Mutations in a minibinder against flavodoxin

The target was flavodoxin from Actinomycetes: MASYTLLLVHHTPSPGVESLREAMVEALGQEGLEDISVNCVPALGATASHVLEADAICLLTPANIGYMAGALKHFFDQIYYPCLDATKSVPYGVVVHGNDDTTGAVKSIEKIAGALQWKQSQPAVEIIGDVGASEREQAGDAAAGVAASLLI

The starting design was an 80-residue minibinder: DDDDDDDEIKEELKKAKRIFLVIAIQAKALLQQIKAHGGGDDEEAKRMIEALEKLIDILEKAIEIVEELEEELEEAKEKQ

Predicted complex (target, then binder):
């Protein structure tokens, strides 16, 4: 039935980031994306097998003191060598939430994804502060955009 | 059997609707990124926002037309 798999790797320690995860999953289920199967996995439980099976990847993390969450860094540490030569050009998207500054988290993710030779399909979405309807829409549109790139 | 022609038209309508939906999804993603990046004073960003909003509107109207045609085809099929 589904022709493609999108992996959403997330660390959602707060209600705000969890709300963004929910919006991303909701947007990935919209009309037009029926051929996309979504595999939503917490960062601490995501494996190289999940990455190797994915046609596209979305990453969701808070910005923790200028860096990605430790759970997401752990994910990268676990999958780096198994996926290094096998996932070249995999499209990915990033959503980062913070109270102040998200640029360090974005830069650290882009450095590792760049070393893996993943293809960034659009700029990282950086959300600062409270999470309302507009922020949920930004996260959802980013995830849906990554998924839609598989269908064109 | 004339049902083959109806099935072909139905499949082409599904394909067209899918294309419009997917392009609209990508246009919305780009629009959100430009709005988040722009300060509202960049003339190039304003023109891109306006163009994307028009594109999305056109796509949504095209989707509505396809849906109306799908309904008309289904109604004609039920009356046979």
């Amino acid at each position: 039935m589904a022709s493609y798999t999108l992996l959403l790797v997330h660390h959602t320690p707060s209600p705000g980031v969890e709300s963004l995860r929910e919006a991303m999953v909701e947007a990935l289920g919209q009309e037009g994306l029926e051929d996309i199967s979504v595999n939503c996995v917490p960062a601490l439980g995501a494996t190289a097998s999940h990455v190797l099976e994915a046609d596209a990847i979305c990453l969701l993390t808070p910005a923790n003191i200028g860096y990605m969450a430790g759970a997401l860094k752990h994910f990268f540490d676990q999958i780096y060598y198994p996926c290094l030569d096998a996932t070249k050009s995999v499209p990915y998207g990033v959503v980062v939430h913070g109270n102040d500054d998200t640029t360090g988290a974005v830069k650290s993710i882009e450095k590792i994804a760049g070393a893996l030779q993943w293809k960034q399909s659009q700029p990282a979405v950086e959300i600062i502060g409270d999470v309302g309807a507009s922020e949920r829409e930004q996260a959802g549109d980013a995830a849906a955009g990554v998924a839609a790139s598989l269908l064109i | 059997d004339d049902d083959d022609d109806d099935d072909e038209i139905k499949e082409e309508l599904k394909k067209a609707k899918r294309i419009f939906l997917v392009i609209a999804i990508q246009a919305k993603a780009l629009l959100q990124q430009i709005k988040a990046h722009g300060g509202g004073d960049d003339e190039e960003a304003k023109r891109m926002i306006e163009a994307l909003e028009k594109l999305i509107d056109i796509l949504e109207k095209a989707i509505e037309i396809v849906e109306e045609l799908e309904e008309e085809l289904e109604e004609a099929k039920e009356k046979q």

Every structure and every effect on binding described here came from computation, not experiment.

Engineered into the starting binder, glutamate in place of Gln32 loosened predicted binding. The glutamine, on the binder's first helix, had rested against the target's Gln138 and hydrogen-bonded to its Asp141. Glutamate still touched Asp141 but lost the hydrogen bond and put a negative charge near both that residue and the target's Glu137, so repulsion was the likely cost. The starting design remained the parent for the next variant.

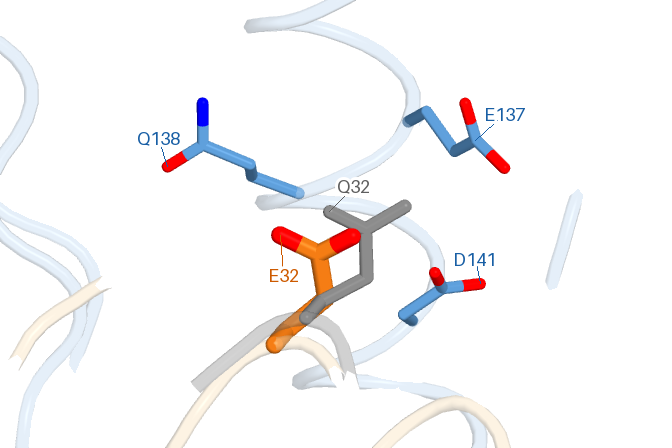
Glutamate in place of binder Gln32, with the old side chain gray, the new one orange, and target Glu137, Gln138 and Asp141 blue. Only one of the repeated predictions is pictured each time, with dashes for its possible hydrogen bonds; the discussion ignores those that don't recur across predictions.

Histidine in place of Arg18, with lysines in place of Gln32 and Gln33, lowered predicted binding sharply. In the parent, these binder residues had made a salt bridge to target Asp35 and hydrogen bonds to target Asp141 and Gln122, respectively. The variant could not be placed reliably on the target. Disturbing polar contacts at both ends of the site may have been too much, but no single mutation could be blamed.

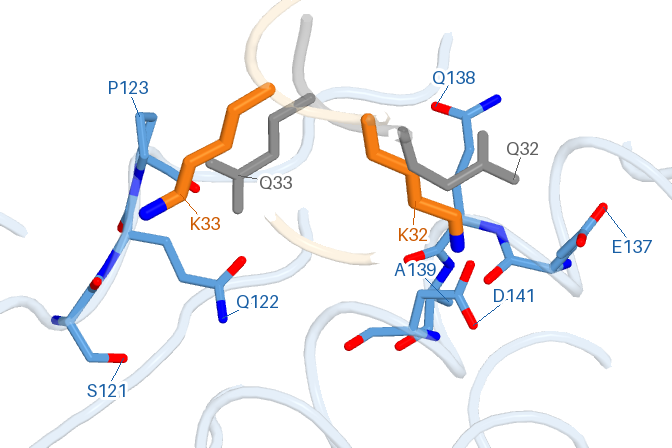
Lysines in place of binder Gln32 and Gln33, overlaid on the parent's pose near target Gln122, Pro123, Gln138 and Asp141.

Lysine in place of Arg18 and arginine in place of Leu30 made the design a better binder in the model. Lys18 kept the salt bridge to target Asp35, while binder position 30, further along the first helix, had no consistent contact before or after. The contacts therefore did not explain the gain or show which mutation supplied it. Both were carried forward in the new parent.

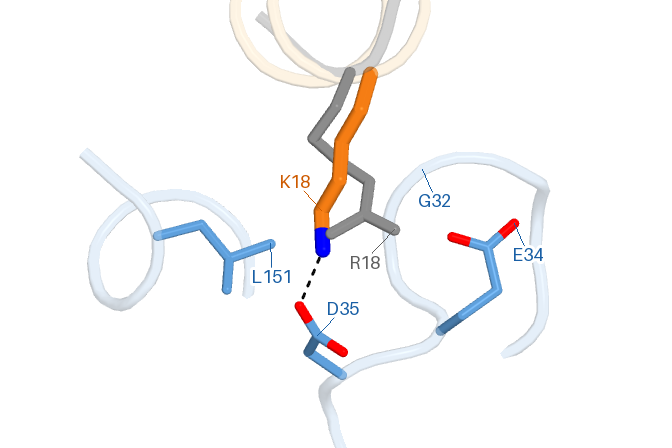
Lysine in place of binder Arg18, near target Gly32, Glu34, Asp35 and Leu151.

The next variant had asparagine in place of Lys18, proline in place of Ile23 and valine in place of Lys28. Predicted affinity worsened greatly, and no dependable binding mode emerged. Asparagine lacked the charge that had paired with target Asp35. Binder Ile23 had made no regular contact and Lys28 had only grazed target Asp141, but a proline in mid-helix interrupts backbone hydrogen bonding and may have distorted the binding helix itself. The parent was kept.

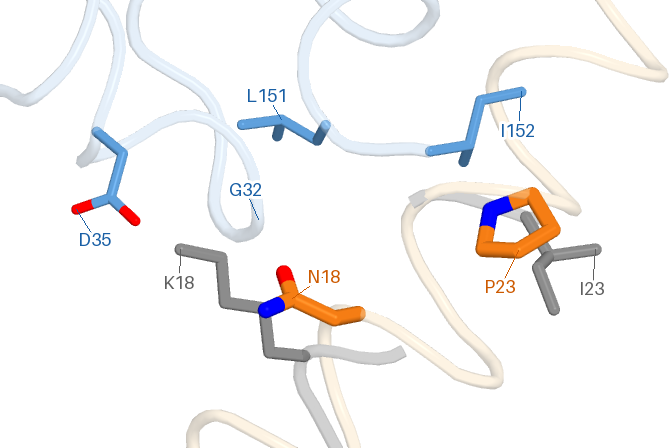
Asparagine in place of binder Lys18 and proline in place of Ile23, with target Gly32, Asp35, Leu151 and Ile152.

With phenylalanine in place of Ile25, asparagine in place of Gln32 and glutamate in place of Gln33, the binder was predicted to engage the target far less well than the parent did. Ile25 had nestled among the target's Gln30, Leu33, Ala144 and Ala148, and the aromatic ring lost Ala148. Asn32 only brushed target Gln138 and Asp141, without the hydrogen bond, and Glu33 stayed against target Pro123 but gave up the bond to Gln122. Binder Lys17 gained some packing against target Glu31, yet each mutated position had lost something, and any of them could have contributed.

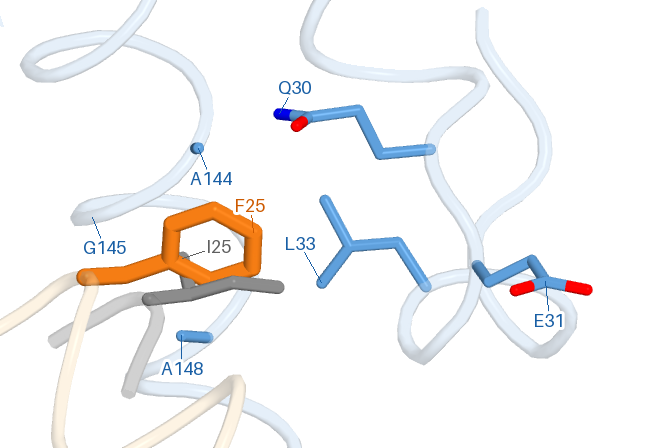
Phenylalanine in place of binder Ile25, among target Gln30, Leu33, Ala144 and Ala148.

Introduced alone into the parent, lysine in place of Ile25 loosened computed binding drastically and left the binder's position uncertain. The isoleucine had covered a largely nonpolar patch around target Leu33, Ala144 and Ala148. A lysine there would probably have had to shed water from its charged tip with little in return.

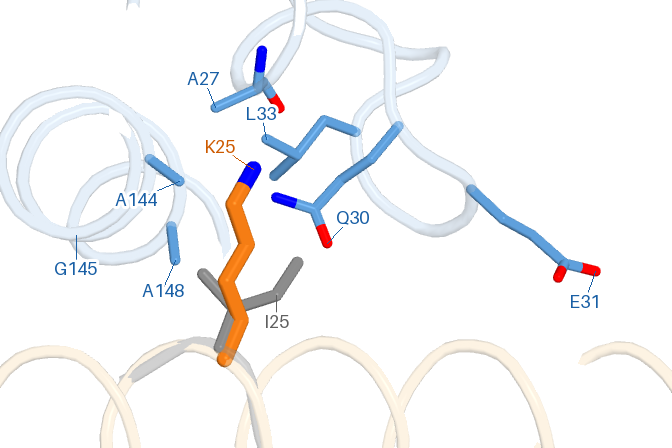
Lysine in place of binder Ile25, superimposed on the parent's pose beside target Gln30, Leu33, Ala144 and Ala148.

Tyrosine in place of Lys18, together with phenylalanine in place of Gln26, lowered predicted binding by a wide margin. The tyrosine lay against target Gly32 and Leu151, but offered Asp35 a neutral hydrogen bond where there had been a salt bridge. Binder Gln26 had touched target Ala148 and Ile152, whereas phenylalanine retained only Ile152. The lost charge, a poorly fitting ring or both may have been responsible, and neither mutation was kept.

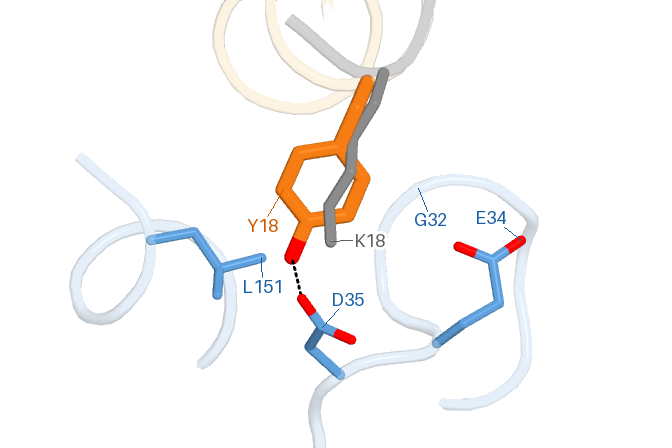
Tyrosine in place of binder Lys18, near target Gly32, Asp35 and Leu151.

Tyrosine in place of Lys17 made the design a much poorer binder by prediction. The lysine had formed a salt bridge with target Glu31. Tyrosine leaned on that glutamate and hydrogen-bonded to it, and an unfavorable approach between Glu31 and Glu67, on the binder's second helix, disappeared. That these changes did not compensate suggested that a positive charge suited this acidic edge of the target better than a neutral ring.

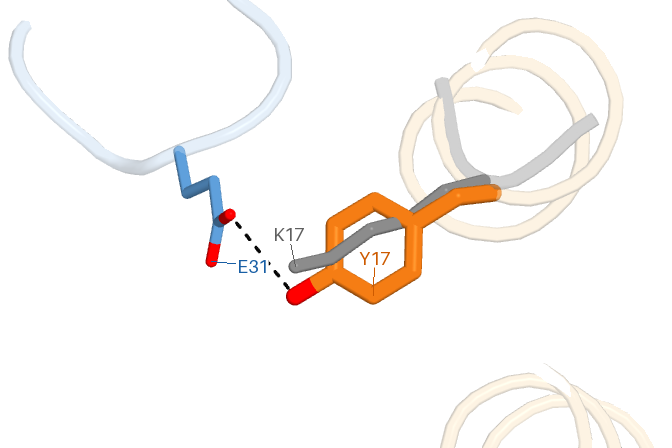
Tyrosine in place of binder Lys17, beside target Glu31.

Next came leucine in place of Ile25. Modelled affinity fell steeply, and the variant found no convincing position on the target. Leucine has the same size and much the same hydrophobicity as isoleucine but branches one carbon further from the backbone. The patch formed by target Gln30, Leu33, Ala144 and Ala148 thus seemed to select for shape as well as nonpolar character, although there was no reliable complex to confirm this.

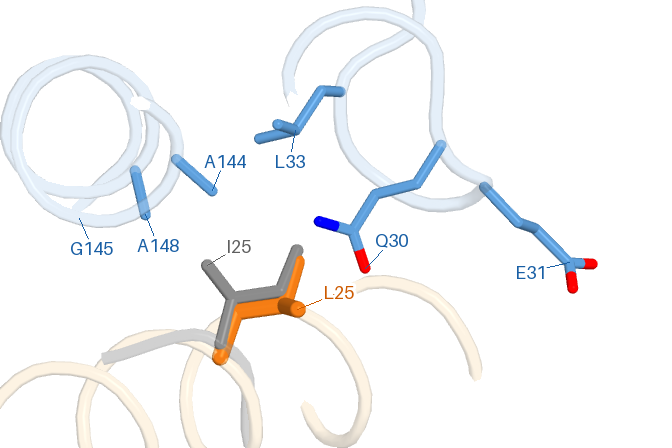
Leucine in place of binder Ile25, overlaid on the parent's pose among target Gln30, Leu33, Ala144 and Ala148.

With threonine in place of Val22 and lysine in place of Ala29, predicted engagement was far weaker than the parent's, again without a trustworthy complex. Val22 had sat against the target's Ala148, Leu151 and Ile152, where threonine would have presented a hydroxyl to nonpolar neighbors. Ala29 had lightly touched target Gln122, Asp141 and Gly145, and lysine would have needed more room. The polar group at position 22 was a plausible cause, but the two mutations were not separated.

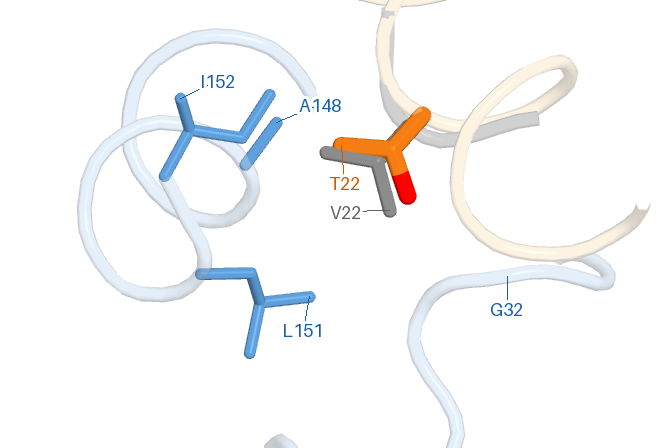
Threonine in place of binder Val22, superimposed on the parent's pose near target Gly32, Ala148, Leu151 and Ile152.

Built into the same parent, glutamate in place of Lys17 and isoleucine in place of Ala29 greatly loosened predicted binding. Reversing the charge removed the salt bridge to target Glu31, while Ile29 pressed against target Asp141, and the binder shifted. Its Lys18, Leu21 and Lys28 picked up packing with target Leu151, Leu33 and Asp141, respectively, but its Leu21, Val22 and Ile25 came away from target Glu31, Leu151 and Gln30. The new contacts were apparently a poor exchange for the original seating.

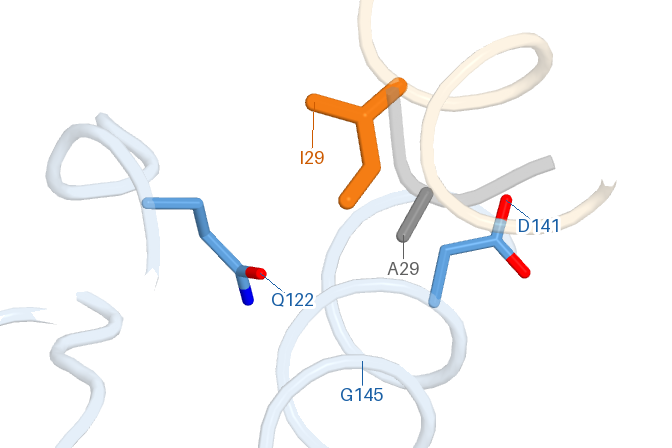
Isoleucine in place of binder Ala29, near target Gln122, Asp141 and Gly145.

Serine in place of Gln32 raised predicted binding. It gave up the packing against target Gln138 but kept the contact and hydrogen bond with Asp141. Elsewhere, binder Lys18 settled against target Gly32, and binder Gln33 gained a hydrogen bond to the backbone of target Pro123. A short hydroxyl side chain may have satisfied the aspartate with less flexibility to lose, while letting the helix seat better. Neither glutamate nor asparagine had held that bond. This variant became the parent.

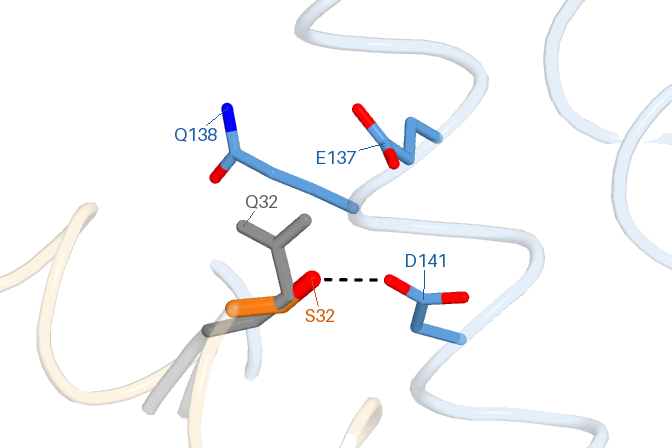
Serine in place of binder Gln32, with target Glu137, Gln138 and Asp141.

Alanine in place of Lys18, tyrosine in place of Lys28 and threonine in place of Arg30 made for a far weaker binder in the model. Alanine lost both the salt bridge to target Asp35 and the contact with Gly32. Binder position 28 still only skimmed target Asp141, and position 30 still had no lasting contact. The loss of Lys18 was the most visible explanation, though it was not tested alone, and the parent stood.

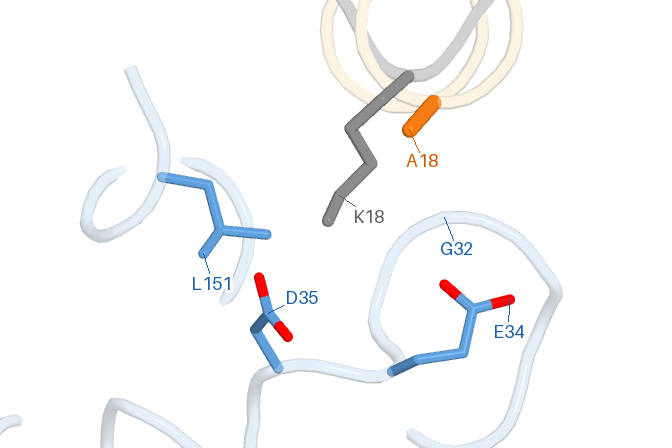
Alanine in place of binder Lys18, near target Gly32, Glu34, Asp35 and Leu151.

Another variant carried leucine in place of Gln26, arginine in place of Lys28 and proline in place of Gly40. Predicted affinity improved. Leucine kept the glutamine's contacts with target Ala148 and Ile152 and extended them to Gly145 and Ser149, a stretch of helix whose small side chains seemed to leave room for an aliphatic group. Arg28 made only glancing contact with target Gln30 and Asp141, and Pro40, in the binder's loop, made none that persisted.

In the same variant, binder Gln33 moved its hydrogen bond from the backbone of target Pro123 to that of Ala124, and binder His37 came to lie against target Glu126 and bond to its backbone. Binder Val22 lost target Ile152. The leucine was an appealing explanation, but the gain belonged to the three mutations together, and all passed into the new parent.

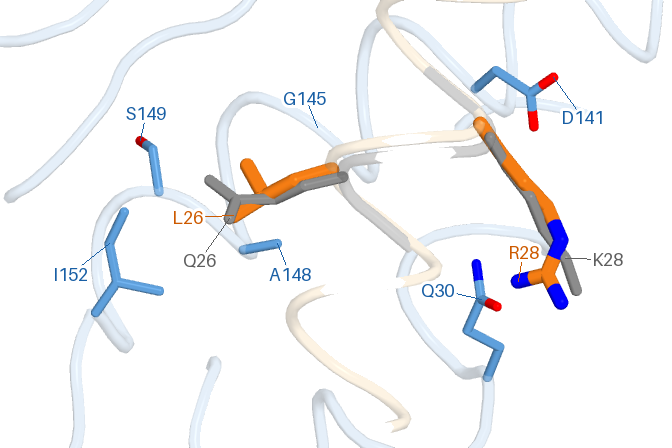
Leucine in place of binder Gln26 and arginine in place of Lys28, with target Gln30, Asp141, Gly145, Ala148, Ser149 and Ile152.

With arginines in place of Glu8 and Ala29 and threonine in place of Gln33, the binder was predicted to engage the target about as well as the parent did. Arg8 found no stable partner. Arg29, where alanine had hardly reached the target, lay along its Gln122, Asp141, Ala142 and Gly145 and bonded to the backbone of its Pro123. Thr33 still touched Pro123 but bonded to target Gln122 instead of Ala124. Meanwhile, binder Ser32 and His37 lost their hydrogen bonds, and binder Ala36 left target Gln138. Gains and losses appeared to cancel, and the parent was retained.

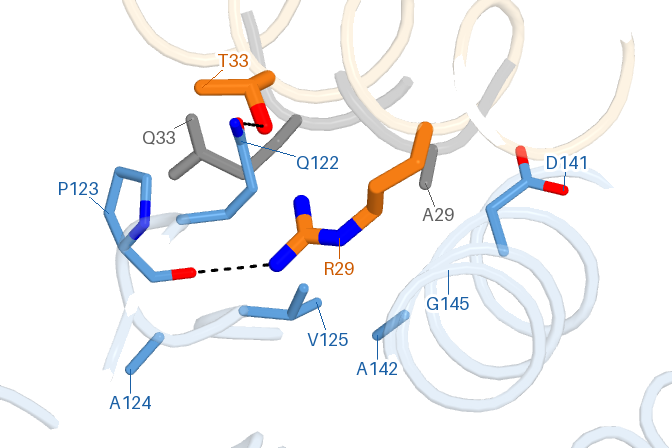
Arginine in place of binder Ala29 and threonine in place of Gln33, near target Gln122, Pro123, Ala124, Asp141, Ala142 and Gly145.

Engineered into that parent, phenylalanine in place of Leu21 roughly preserved predicted binding. The ring covered target Glu31 and Gly32, as leucine had. Binder Val22 gained contact with Gly32 while Lys18 lost it, binder Ala36 left target Gln138, and the salt bridge from binder Lys17 to Glu31 disappeared. That bridge was evidently dispensable in this setting, although the contacts did not make clear what compensated. The mutation was not adopted.

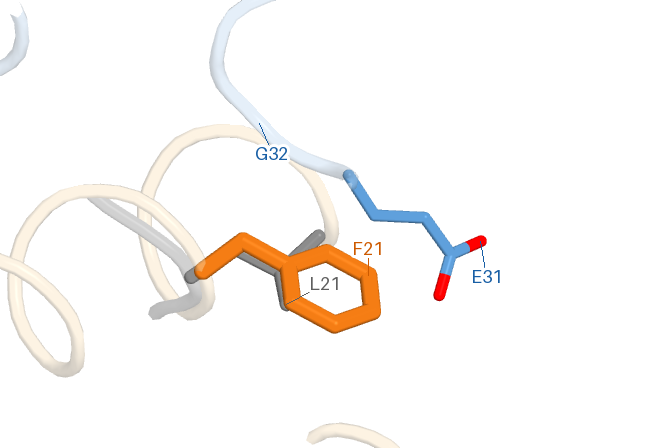
Phenylalanine in place of binder Leu21, against target Glu31 and Gly32.

The best design overall carried Lys18, Leu26, Arg28, Arg30, Ser32 and Pro40. It was predicted to bind far better than the starting design, with a confidently modelled interface.

Its sequence was: DDDDDDDEIKEELKKAKKIFLVIAILARARLSQIKAHGGPDDEEAKRMIEALEKLIDILEKAIEIVEELEEELEEAKEKQ

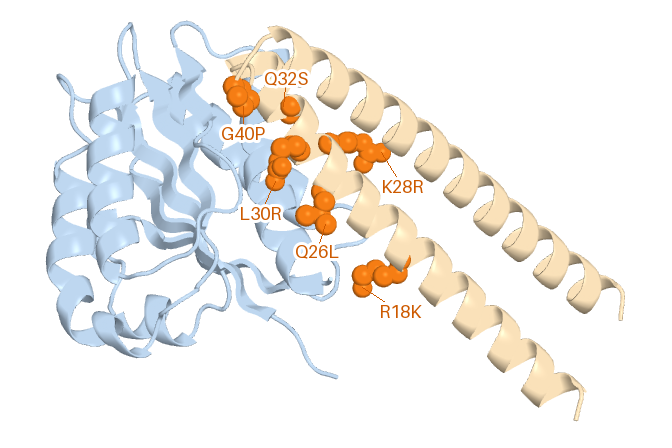
The whole final complex, with the target pale blue, the binder pale orange and the side chains that differ from the start as orange spheres.

Taken together, the predictions favored a single binding helix with a nonpolar center and polar ends. In the center, binder Val22, Ile25 and Leu26 covered the target surface around Leu33, Ala144, Ala148, Leu151 and Ile152. Isoleucine at position 25 was the clearest preference, since even leucine was heavily penalized, whereas position 21 accepted leucine or phenylalanine. At one end, the models favored lysines at binder positions 17 and 18, facing target Glu31 and Asp35. At the other, they favored a small hydrogen-bond donor, serine, at position 32 for target Asp141, with binder Gln33 and His37 bonding to the target backbone at Ala124 and Glu126.

The predictions argued against lysine at binder position 25, tyrosine at 17 and an acid at 32, each tested alone. On the weaker evidence of combined mutations, they also discouraged removing the positive charge at 18 or reversing it at 17, a polar residue at 22, aromatic rings at 25 or 26, and proline within the binding helix.